The target was a bacterial helix-turn-helix domain-containing protein.

Target sequence: MESQTAYKLLFTDYPDVVNVEQMCEMLGGICDKTAYRLLKSGKIKSFIVGRRYRIPKLNILEYLDLIEKSTA

Starting nanobody binder, numbered sequentially along the chain: EVQLVESGGGLVKPGGSLRLSCAASGFTVSDNSMAWFRQAPGKEREFVSAIYTVGITRYADSVKGRFTISRDNAKNSLYLQMNSLRAEDTAVYYCAAFVRRSRNERSVYWGQGTLVTVSS

The predicted pose of the binder on its target:
């Protein structure tokens, strides 16, 4: 198994871009207040489409130390 | 060399408990994310639980509230406490480690598995 896909075993049922509810699940069931704090502070990078947060799964993986931080 | 050795499987009645252990060598459990997976006969291997380096834990919905993942850094081991066992929990349970090989590379290492049978 290629190492760069190893983390997919942990989140098989999650798409490449998730919503806040899915992010909460991936982070072990955190509350939405905590999730919004992480997003607003930029600890987990995201973008907004139609007034809803869109969170790249890779940014959550970075936060969990499952992959290295990417360079822009 | 990375090695993972599971133990603690066995036969148990519904409603019973078991504690699985995974002794790790070749890496430090607290520095790497680890997980439990299981595979029932004729089925695909499925996620059970994970513990990340930052200490966050996650559980599959089917085991949430019944299973607890933990680690003991002094013994360099990962544990899965399984309570309120049901027949559908019958499977071979595998310990997995997501070990950093280099700055941008992680590899998955698996143990040999330990059989858990829940039966009357």
């Amino acid at each position: 198994m290629e190492s760069q896909t190893a983390y997919k075993l942990l989140f098989t049922d999650y798409p490449d871009v998730v919503n806040v509810e899915q992010m909460c699940e991936m982070l072990g069931g955190i509350c939405d207040k905590t999730a919004y704090r992480l997003l607003k502070s930029g600890k987990i990078k995201s973008f907004i489409v139609g007034r809803r947060y869109r969170i790249p799964k890779l940014n959550i993986l970075e936060y969990l130390d499952l992959i290295e931080k990417s360079t822009a | 060399e990375v090695q993972l050795v599971e133990s603690g499987g066995g036969l148990v009645k519904p409603g019973g408990s078991l504690r699985l252990s995974c002794a790790a060598s070749g890496f430090t459990v607290s520095d790497n994310s680890m997980a439990w997976f299981r595979q029932a006969p004729g089925k695909e291997r499925e996620f059970v639980s994970a513990i990340y380096t930052v200490g966050i834990t996650r559980y599959a919905d089917s085991v949430k509230g019944r299973f607890t993942i933990s680690r003991d850094n002094a013994k360099n081991s990962l544990y899965l406490q399984m309570n309120s066992l049901r027949a559908e929990d019958t499977a071979v349970y595998y310990c997995a480690a997501f070990v950093r090989r280099s700055r941008n590379e992680r590899s998955v290492y698996w143990g040999q598995g330990t059989l858990v049978t829940v039966s009357s």

All structures and binding effects described here were predicted by computation, and none was measured.

## Mutant 1: S33Y/N104D

S33Y/N104D ranked worse than the starting binder, which remained the parent sequence. S33 in CDR1 had lain at the edge of target L64 and L66, and N104 in CDR3 had grazed target E68. The mutant could not be placed reliably on the target. A tyrosine may have been too bulky beside the leucines, or an aspartate unwelcome near the glutamate.

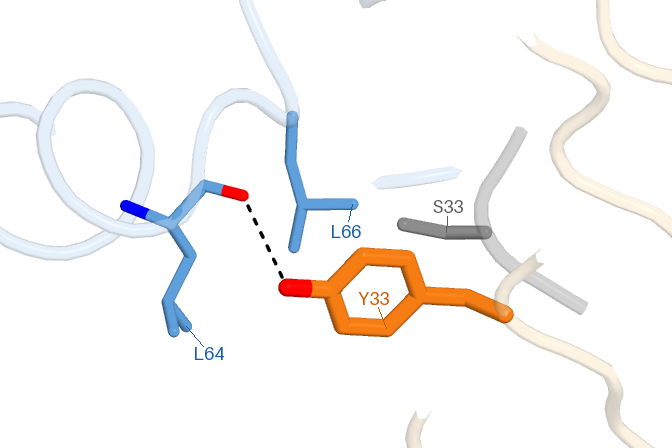
S33Y beside target L64 and L66, with the old side chain in gray, the new one in orange and target residues in blue. The close-ups each come from a single predicted structure, whose polar contacts are dashed; the text goes by what most predictions agree on, which may be fewer bonds.

## Mutant 2: Y52R/R106G

Y52R/R106G was predicted to be severely damaging and was dropped. Y52 in CDR2 had rested against target L64 and L66. R106 in CDR3 had formed a salt bridge to target D65, hydrogen-bonded to the D65 and L66 backbone and leaned on L66 and I67. No dependable complex emerged, plausibly because one change brought charge to a hydrophobic patch while the other removed a well-connected side chain.

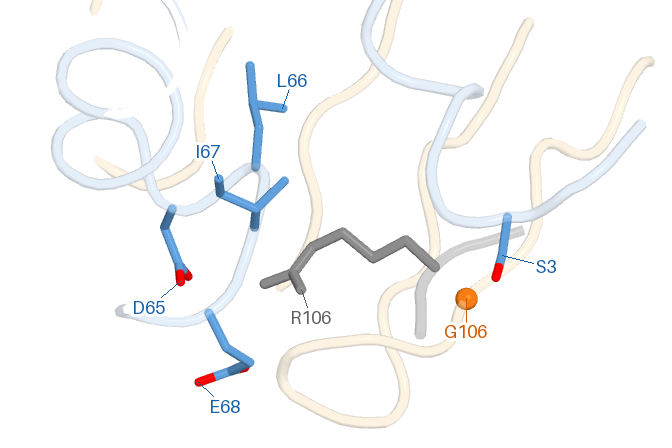
R106G laid onto the earlier design's pose, with target S3 and D65 to E68.

## Mutant 3: I56L/N104Y

Predicted binding was stronger with I56L/N104Y, which became the parent sequence. In CDR2, I56 had contacted target L27, whereas L56 reached both L27 and I30, and binder Y52 gained a hydrogen bond to the target M26 backbone. Y104, like the asparagine before it, only brushed target E68. The contacts pointed to the leucine, although this pair alone could not settle the credit.

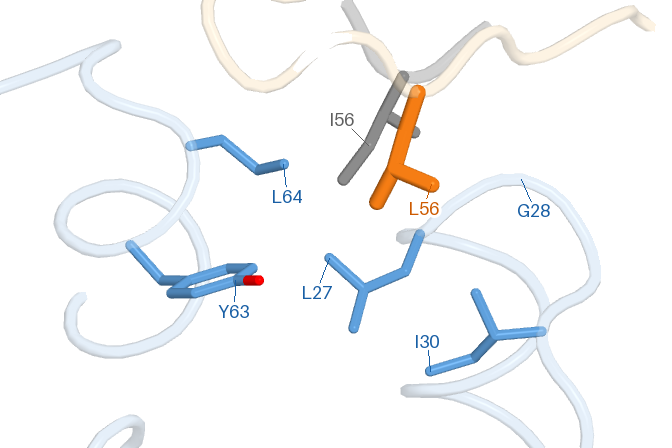
I56L among target L27, G28, I30, Y63 and L64.

## Mutant 4: R106I

R106I scored level with the parent sequence and was not kept. The arginine's salt bridge and hydrogen bond to target D65 disappeared, while the isoleucine lay against target L66 and I67 and its backbone hydrogen-bonded to target S3. Binder R100 traded its salt bridge with target E68 for a hydrogen bond to the I67 backbone and contact with K69. Gains and losses apparently cancelled.

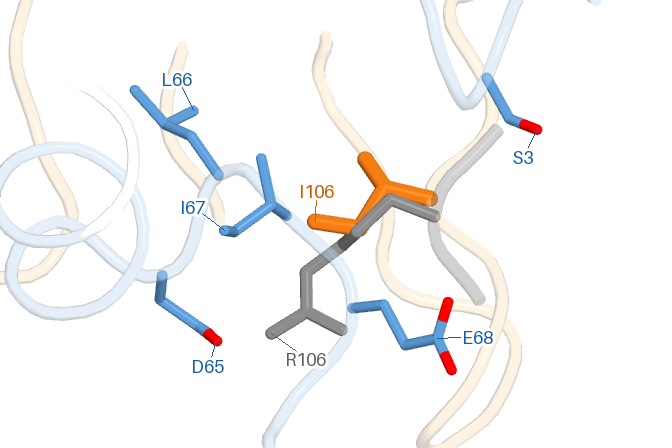
R106I with target S3 and D65 to E68.

## Mutant 5: T53S

T53S was predicted to be advantageous and was carried forward. Threonine and serine at this CDR2 position both made only glancing contact with target L64 and D65, and the one gain was elsewhere, between binder V108 and target S3. Losing the methyl group may have eased the fit of the loop, but the contacts gave no clear explanation.

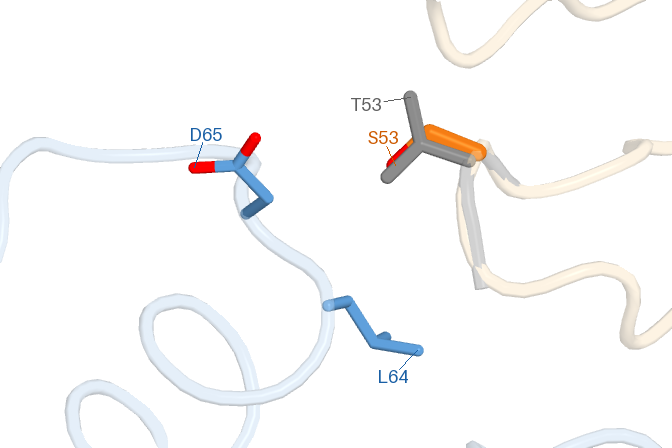
T53S next to target L64 and D65.

## Mutant 6: Y52F

Y52F scored below the parent sequence, so the tyrosine stayed. Y52 had nestled among target F11, L27 and L64 and hydrogen-bonded to the M26 backbone. Phenylalanine lacked that bond and lay against target L64 and L66. New hydrogen bonds from binder S33 to the target L64 backbone and from binder S53 to target D65 did not compensate, suggesting that the hydroxyl held the ring in a useful position.

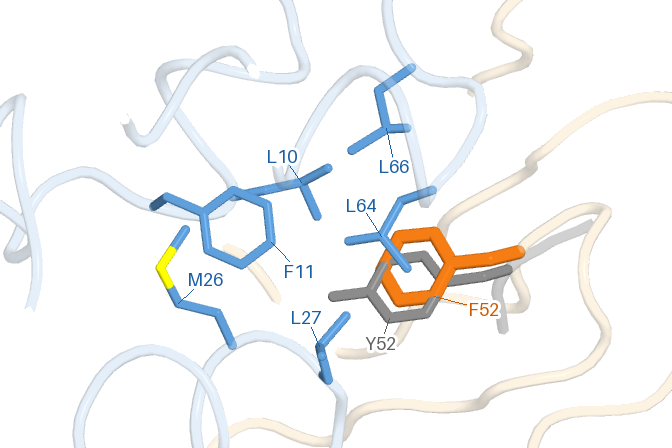
Y52F among target F11, M26, L27, L64 and L66.

## Mutant 7: Y52I/R58Y

With Y52I/R58Y, predicted binding was weaker, and neither change was kept. I52 merely skimmed target Y7 and L64. Y58 preserved the arginine's contacts with target F11, M26 and G28, but hydrogen-bonded to the backbone of M26 instead of L10. The binder shifted, gaining hydrogen bonds to target Y7 and E68, while its F98, V108 and W110 lost target L66, S3 and L9, respectively. The lost packing probably outweighed the new polar contacts.

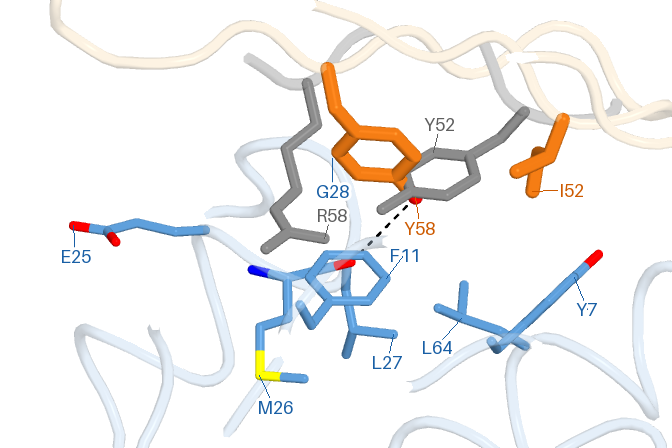
Y52I/R58Y with target Y7, F11, M26, G28 and L64.

## Mutant 8: L56I

The reversion L56I ranked worse, and the parent sequence kept its leucine. L56 had sat firmly against target L27 and I30, whereas isoleucine only grazed L27, G28 and L64. This isolated one change from mutant 3 and showed that it mattered. Since the two side chains are isomers, the likely difference was shape, with leucine branching farther from the backbone.

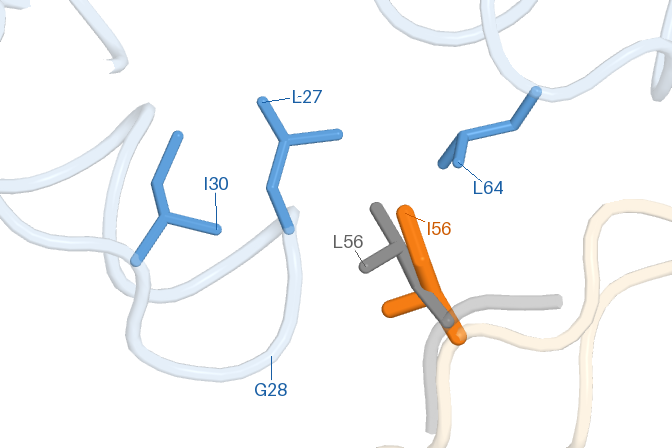
L56I beside target L27, G28, I30 and L64.

## Mutant 9: S33T/T57F

S33T/T57F was predicted to be tolerated, with no gain, and the parent sequence stood. T33 made fuller contact with target L66 than serine had, but binder V108 lost target S3. In CDR2, T57 had been marginally in touch with target L27 and G28, and F57 only brushed G28, so the ring seemed to find little to cover.

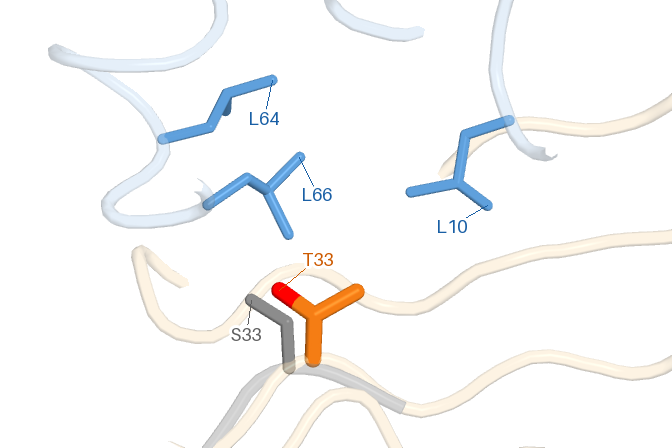
S33T near target L10, L64 and L66.

## Mutant 10: T57I/R106I

T57I/R106I scored above the parent sequence and replaced it. I57 stayed on the fringe of target L27 and G28. I106 gave up the salt bridge to target D65 and lay against D65 and I67. Binder S33 now hydrogen-bonded to the target L64 backbone, and binder S53 closed onto target D65 with a hydrogen bond, although binder Y52 lost target F11. R106I alone had made no difference earlier, so the gain may have depended on I57, the intervening T53S or the combination.

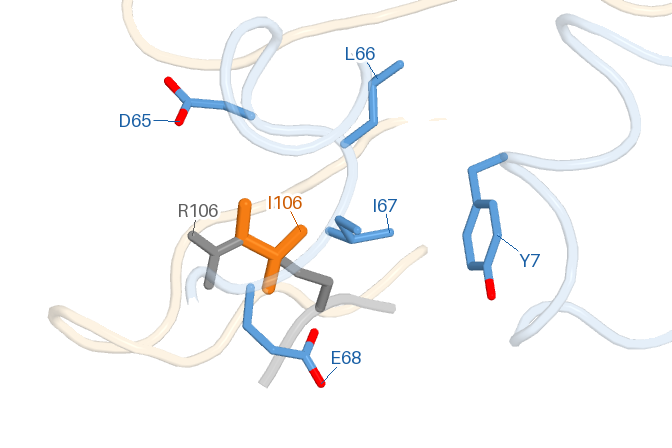
R106I with target Y7 and D65 to E68.

## Mutant 11: Y104N/I106R

The double reversion Y104N/I106R was predicted to be damaging and was discarded. Y104 had by now settled against target T71, whereas N104 met E68. R106 recovered the salt bridge to target D65, but binder S33 lost its backbone partner, target L64, and binder Y52 and S53 lost their packing against target L27 and D65. The ion pair seemed not to repay the looser fit nearby.

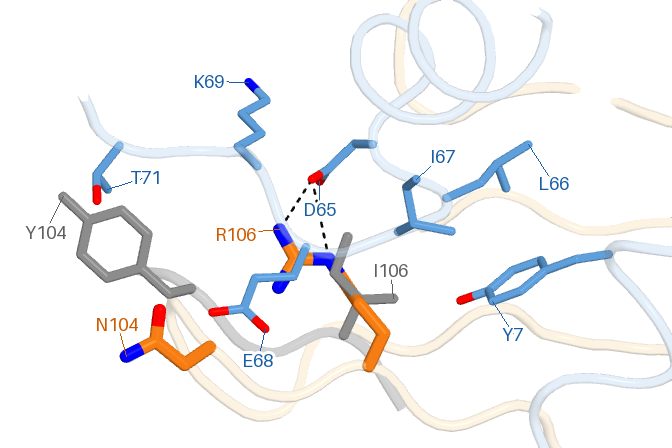
Y104N/I106R with target D65, I67, E68 and T71.

## Mutant 12: F98E/R100N

F98E/R100N ranked far worse than the parent sequence and was dropped. In CDR3, F98 had been surrounded by target A6, Y7, L10 and L66, and R100 had formed a salt bridge with target D65. The mutant's placement was too uncertain to read contacts from it. Burying a carboxylate in that hydrophobic site would probably be costly, and asparagine could not supply the lost charge.

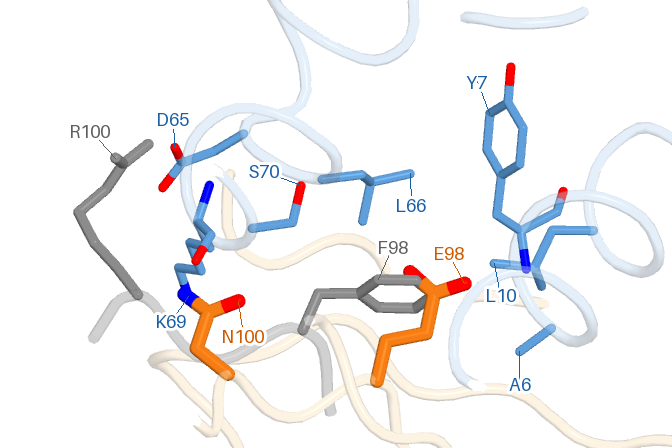
F98E/R100N with target A6, Y7, L10, D65 and L66.

## Mutant 13: L56Q/E105L

Predicted binding was much weaker for L56Q/E105L, leaving the parent sequence in place. Q56 scarcely reached target L27 and I30, and L105 in CDR3 had no lasting contact where glutamate had brushed target E68. Despite gains at target F11 and I67, binder S33 and S53 lost their hydrogen bonds and binder Y52 left target L27. A polar amide on a hydrophobic patch was the likelier cause, though it was not tested alone.

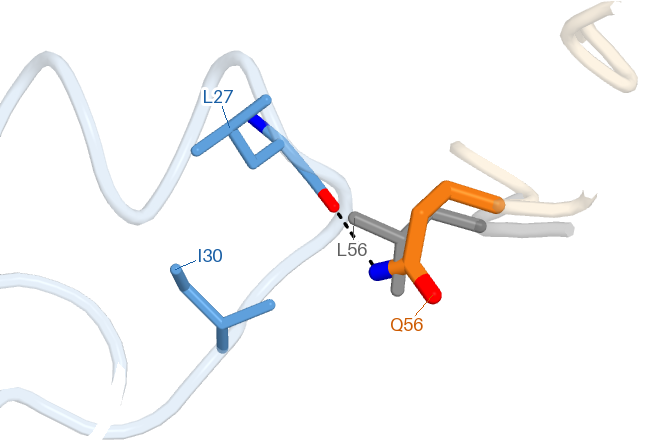
L56Q beside target L27 and I30.

## Mutant 14: I106K

I106K scored below the parent sequence and was not adopted. Lysine kept the contacts with target D65 and I67, adding L66 and a salt bridge to D65. However, binder Y52, S53 and Y104 lost their packing against target L27, D65 and T71, respectively. As in mutant 11, a long cation in this background appeared to gain an ion pair at its neighbours' expense.

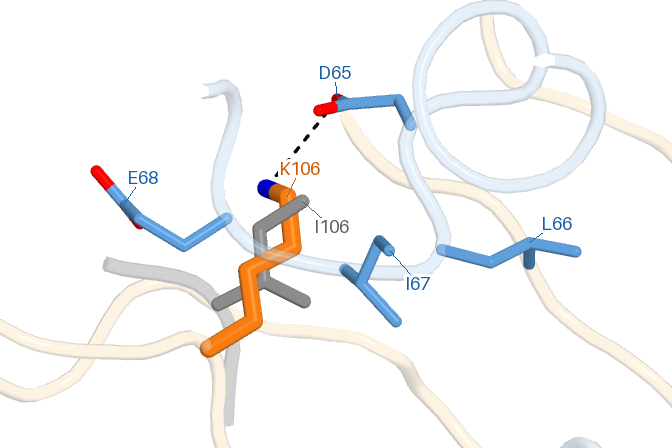
I106K alongside target D65 to E68.

## Mutant 15: S33V/S53T

S33V/S53T was predicted to be very damaging, and both serines stayed. V33 touched target L66 but had no hydroxyl for the L64 backbone, while T53 lost the hold on target D65. Binder R100 and R103 found new contacts at target I67 and K69, but binder V54, F98 and I106 parted from target Y63, Y7 and D65, respectively. Two β-branched side chains may have crowded this closely fitted region.

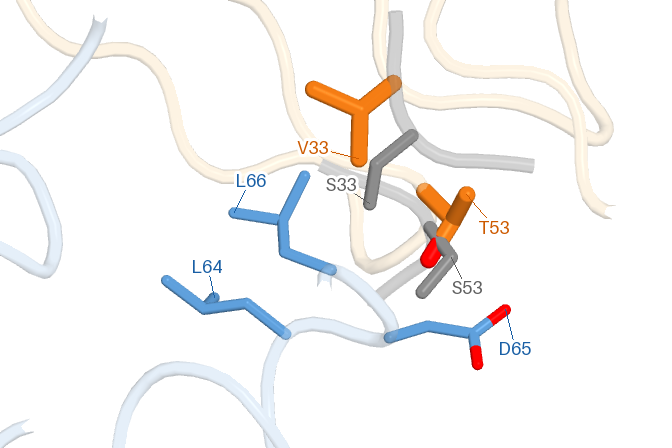
S33V/S53T with target L64, D65 and L66.

## Mutant 16: S33V/V54I

S33V/V54I scored far below the parent sequence and was set aside. V33 again exchanged the hydrogen bond to target L64 for contact with L66, while I54 in CDR2 kept target Y63 and added L64. Despite gains at target F11 and I67, binder S53 came away from target D65 and binder F98 from target Y7. V33 was the common suspect in this mutant and the previous one, but was never isolated.

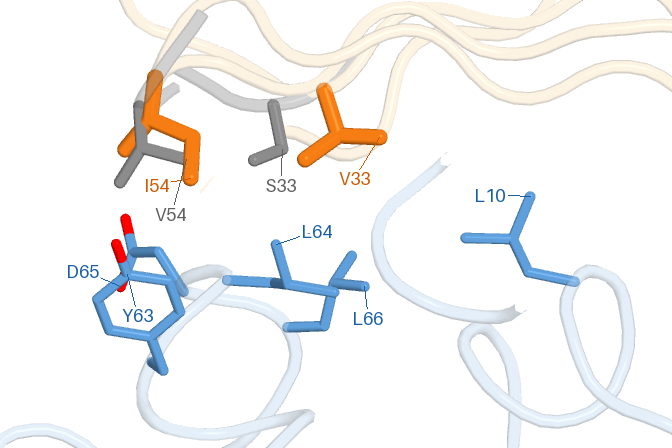
S33V/V54I with target L10 and Y63 to L66.

## Mutant 17: S33R/V54I

For S33R/V54I, predicted binding was far weaker, and the parent sequence was retained. No trustworthy arrangement was found to show what became of the contacts of binder S33 with the target L64 backbone and binder V54 with target Y63. Arginine was probably too large and too charged for the serine's place among the target's leucines.

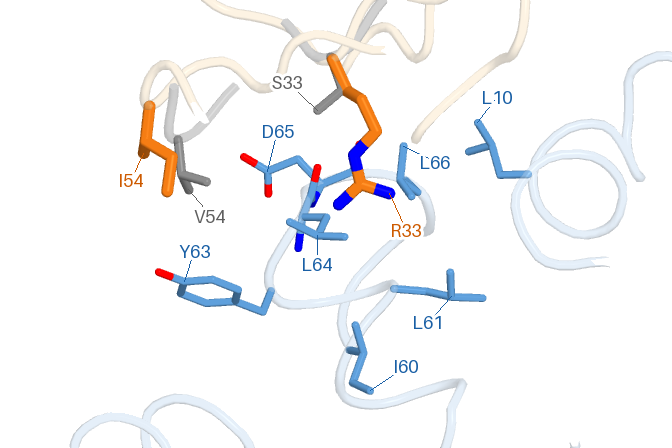
S33R/V54I laid onto the earlier design's pose, with target L10 and Y63 to L66.

## Mutant 18: F98E/E105Y

F98E/E105Y ranked far worse and was rejected. F98 had filled the site between target A6, Y7, L10 and L66, whereas E105 had been peripheral. As with mutant 12, the complex could not be modelled with confidence, this time with binder R100 intact. That strengthened the case against glutamate at position 98, without clearing Y105.

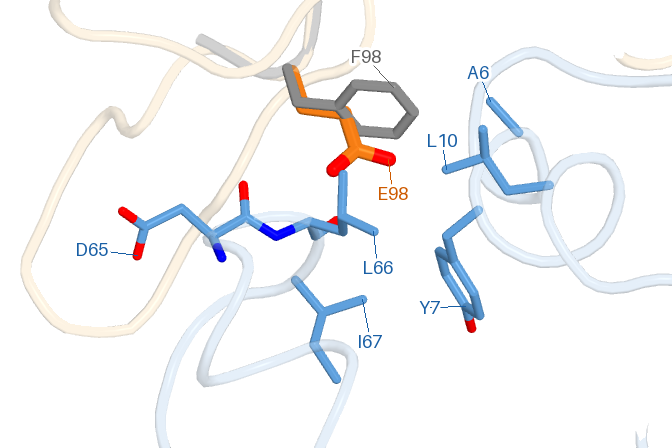
F98E laid onto the earlier design's pose, with target A6, Y7, L10 and L66.

## Mutant 19: R100K

R100K was predicted to be tolerated, ranking alongside the parent sequence without replacing it. Lysine preserved the salt bridge to target D65 and also lay against that residue, suggesting that positive charge mattered more here than the shape of the group carrying it.

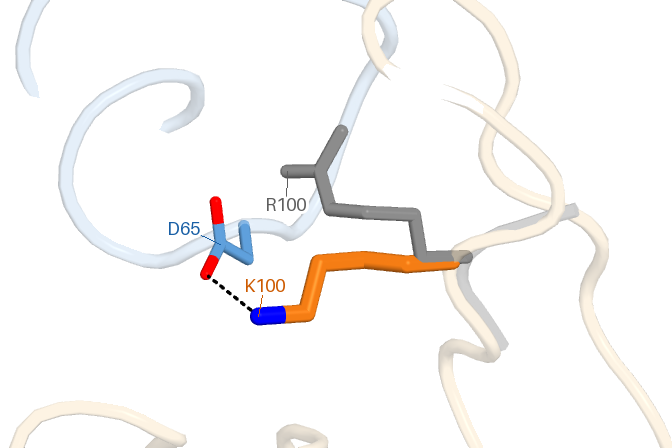
R100K beside target D65.

## The final design and what the target favored

The best design was mutant 10, which carried T53S/I56L/T57I/N104Y/R106I. It ranked far better than the starting binder, and its interface was predicted with confidence.

Final sequence: EVQLVESGGGLVKPGGSLRLSCAASGFTVSDNSMAWFRQAPGKEREFVSAIYSVGLIRYADSVKGRFTISRDNAKNSLYLQMNSLRAEDTAVYYCAAFVRRSRYEISVYWGQGTLVTVSS

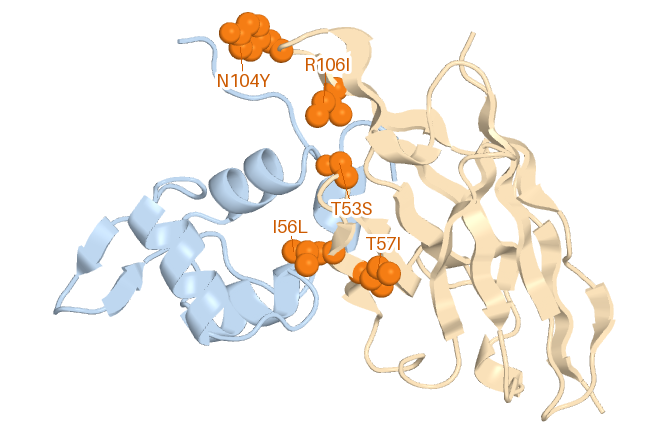
The whole final complex, with the target in pale blue, the binder in pale orange and side chains that differ from the start as orange spheres.

The predictions favored a largely hydrophobic binder surface, positioned by a few hydroxyl groups. Binder F98 occupied the site formed by target A6, Y7, L10 and L66. Binder V108 and framework residues F37, F47 and W110, none of them varied, covered the target from S3 to L10. On target L27 and I30, leucine was preferred at binder position 56. Position 52 favored tyrosine, with a ring for target L27 and L64 and a hydroxyl for the M26 backbone, while binder R58 hydrogen-bonded to the target L10 backbone.

Along target L64 to I67, the predictions favored small hydrogen-bonding residues at binder positions 33 and 53, with serine at both, although threonine was tolerated at 33 in an earlier background. Either arginine or lysine at binder position 100 served target D65. In the final background, isoleucine outranked lysine at 106, while the separate contributions of binder I57 and Y104 remained unresolved.

The changes to avoid, several of them seen only in pairs, were a charged or polar residue in place of binder F98 or L56, any tested replacement of Y52, and valine or a large side chain at 33. An extra salt bridge to target D65 was not favored when it came with the loss of neighbouring packing.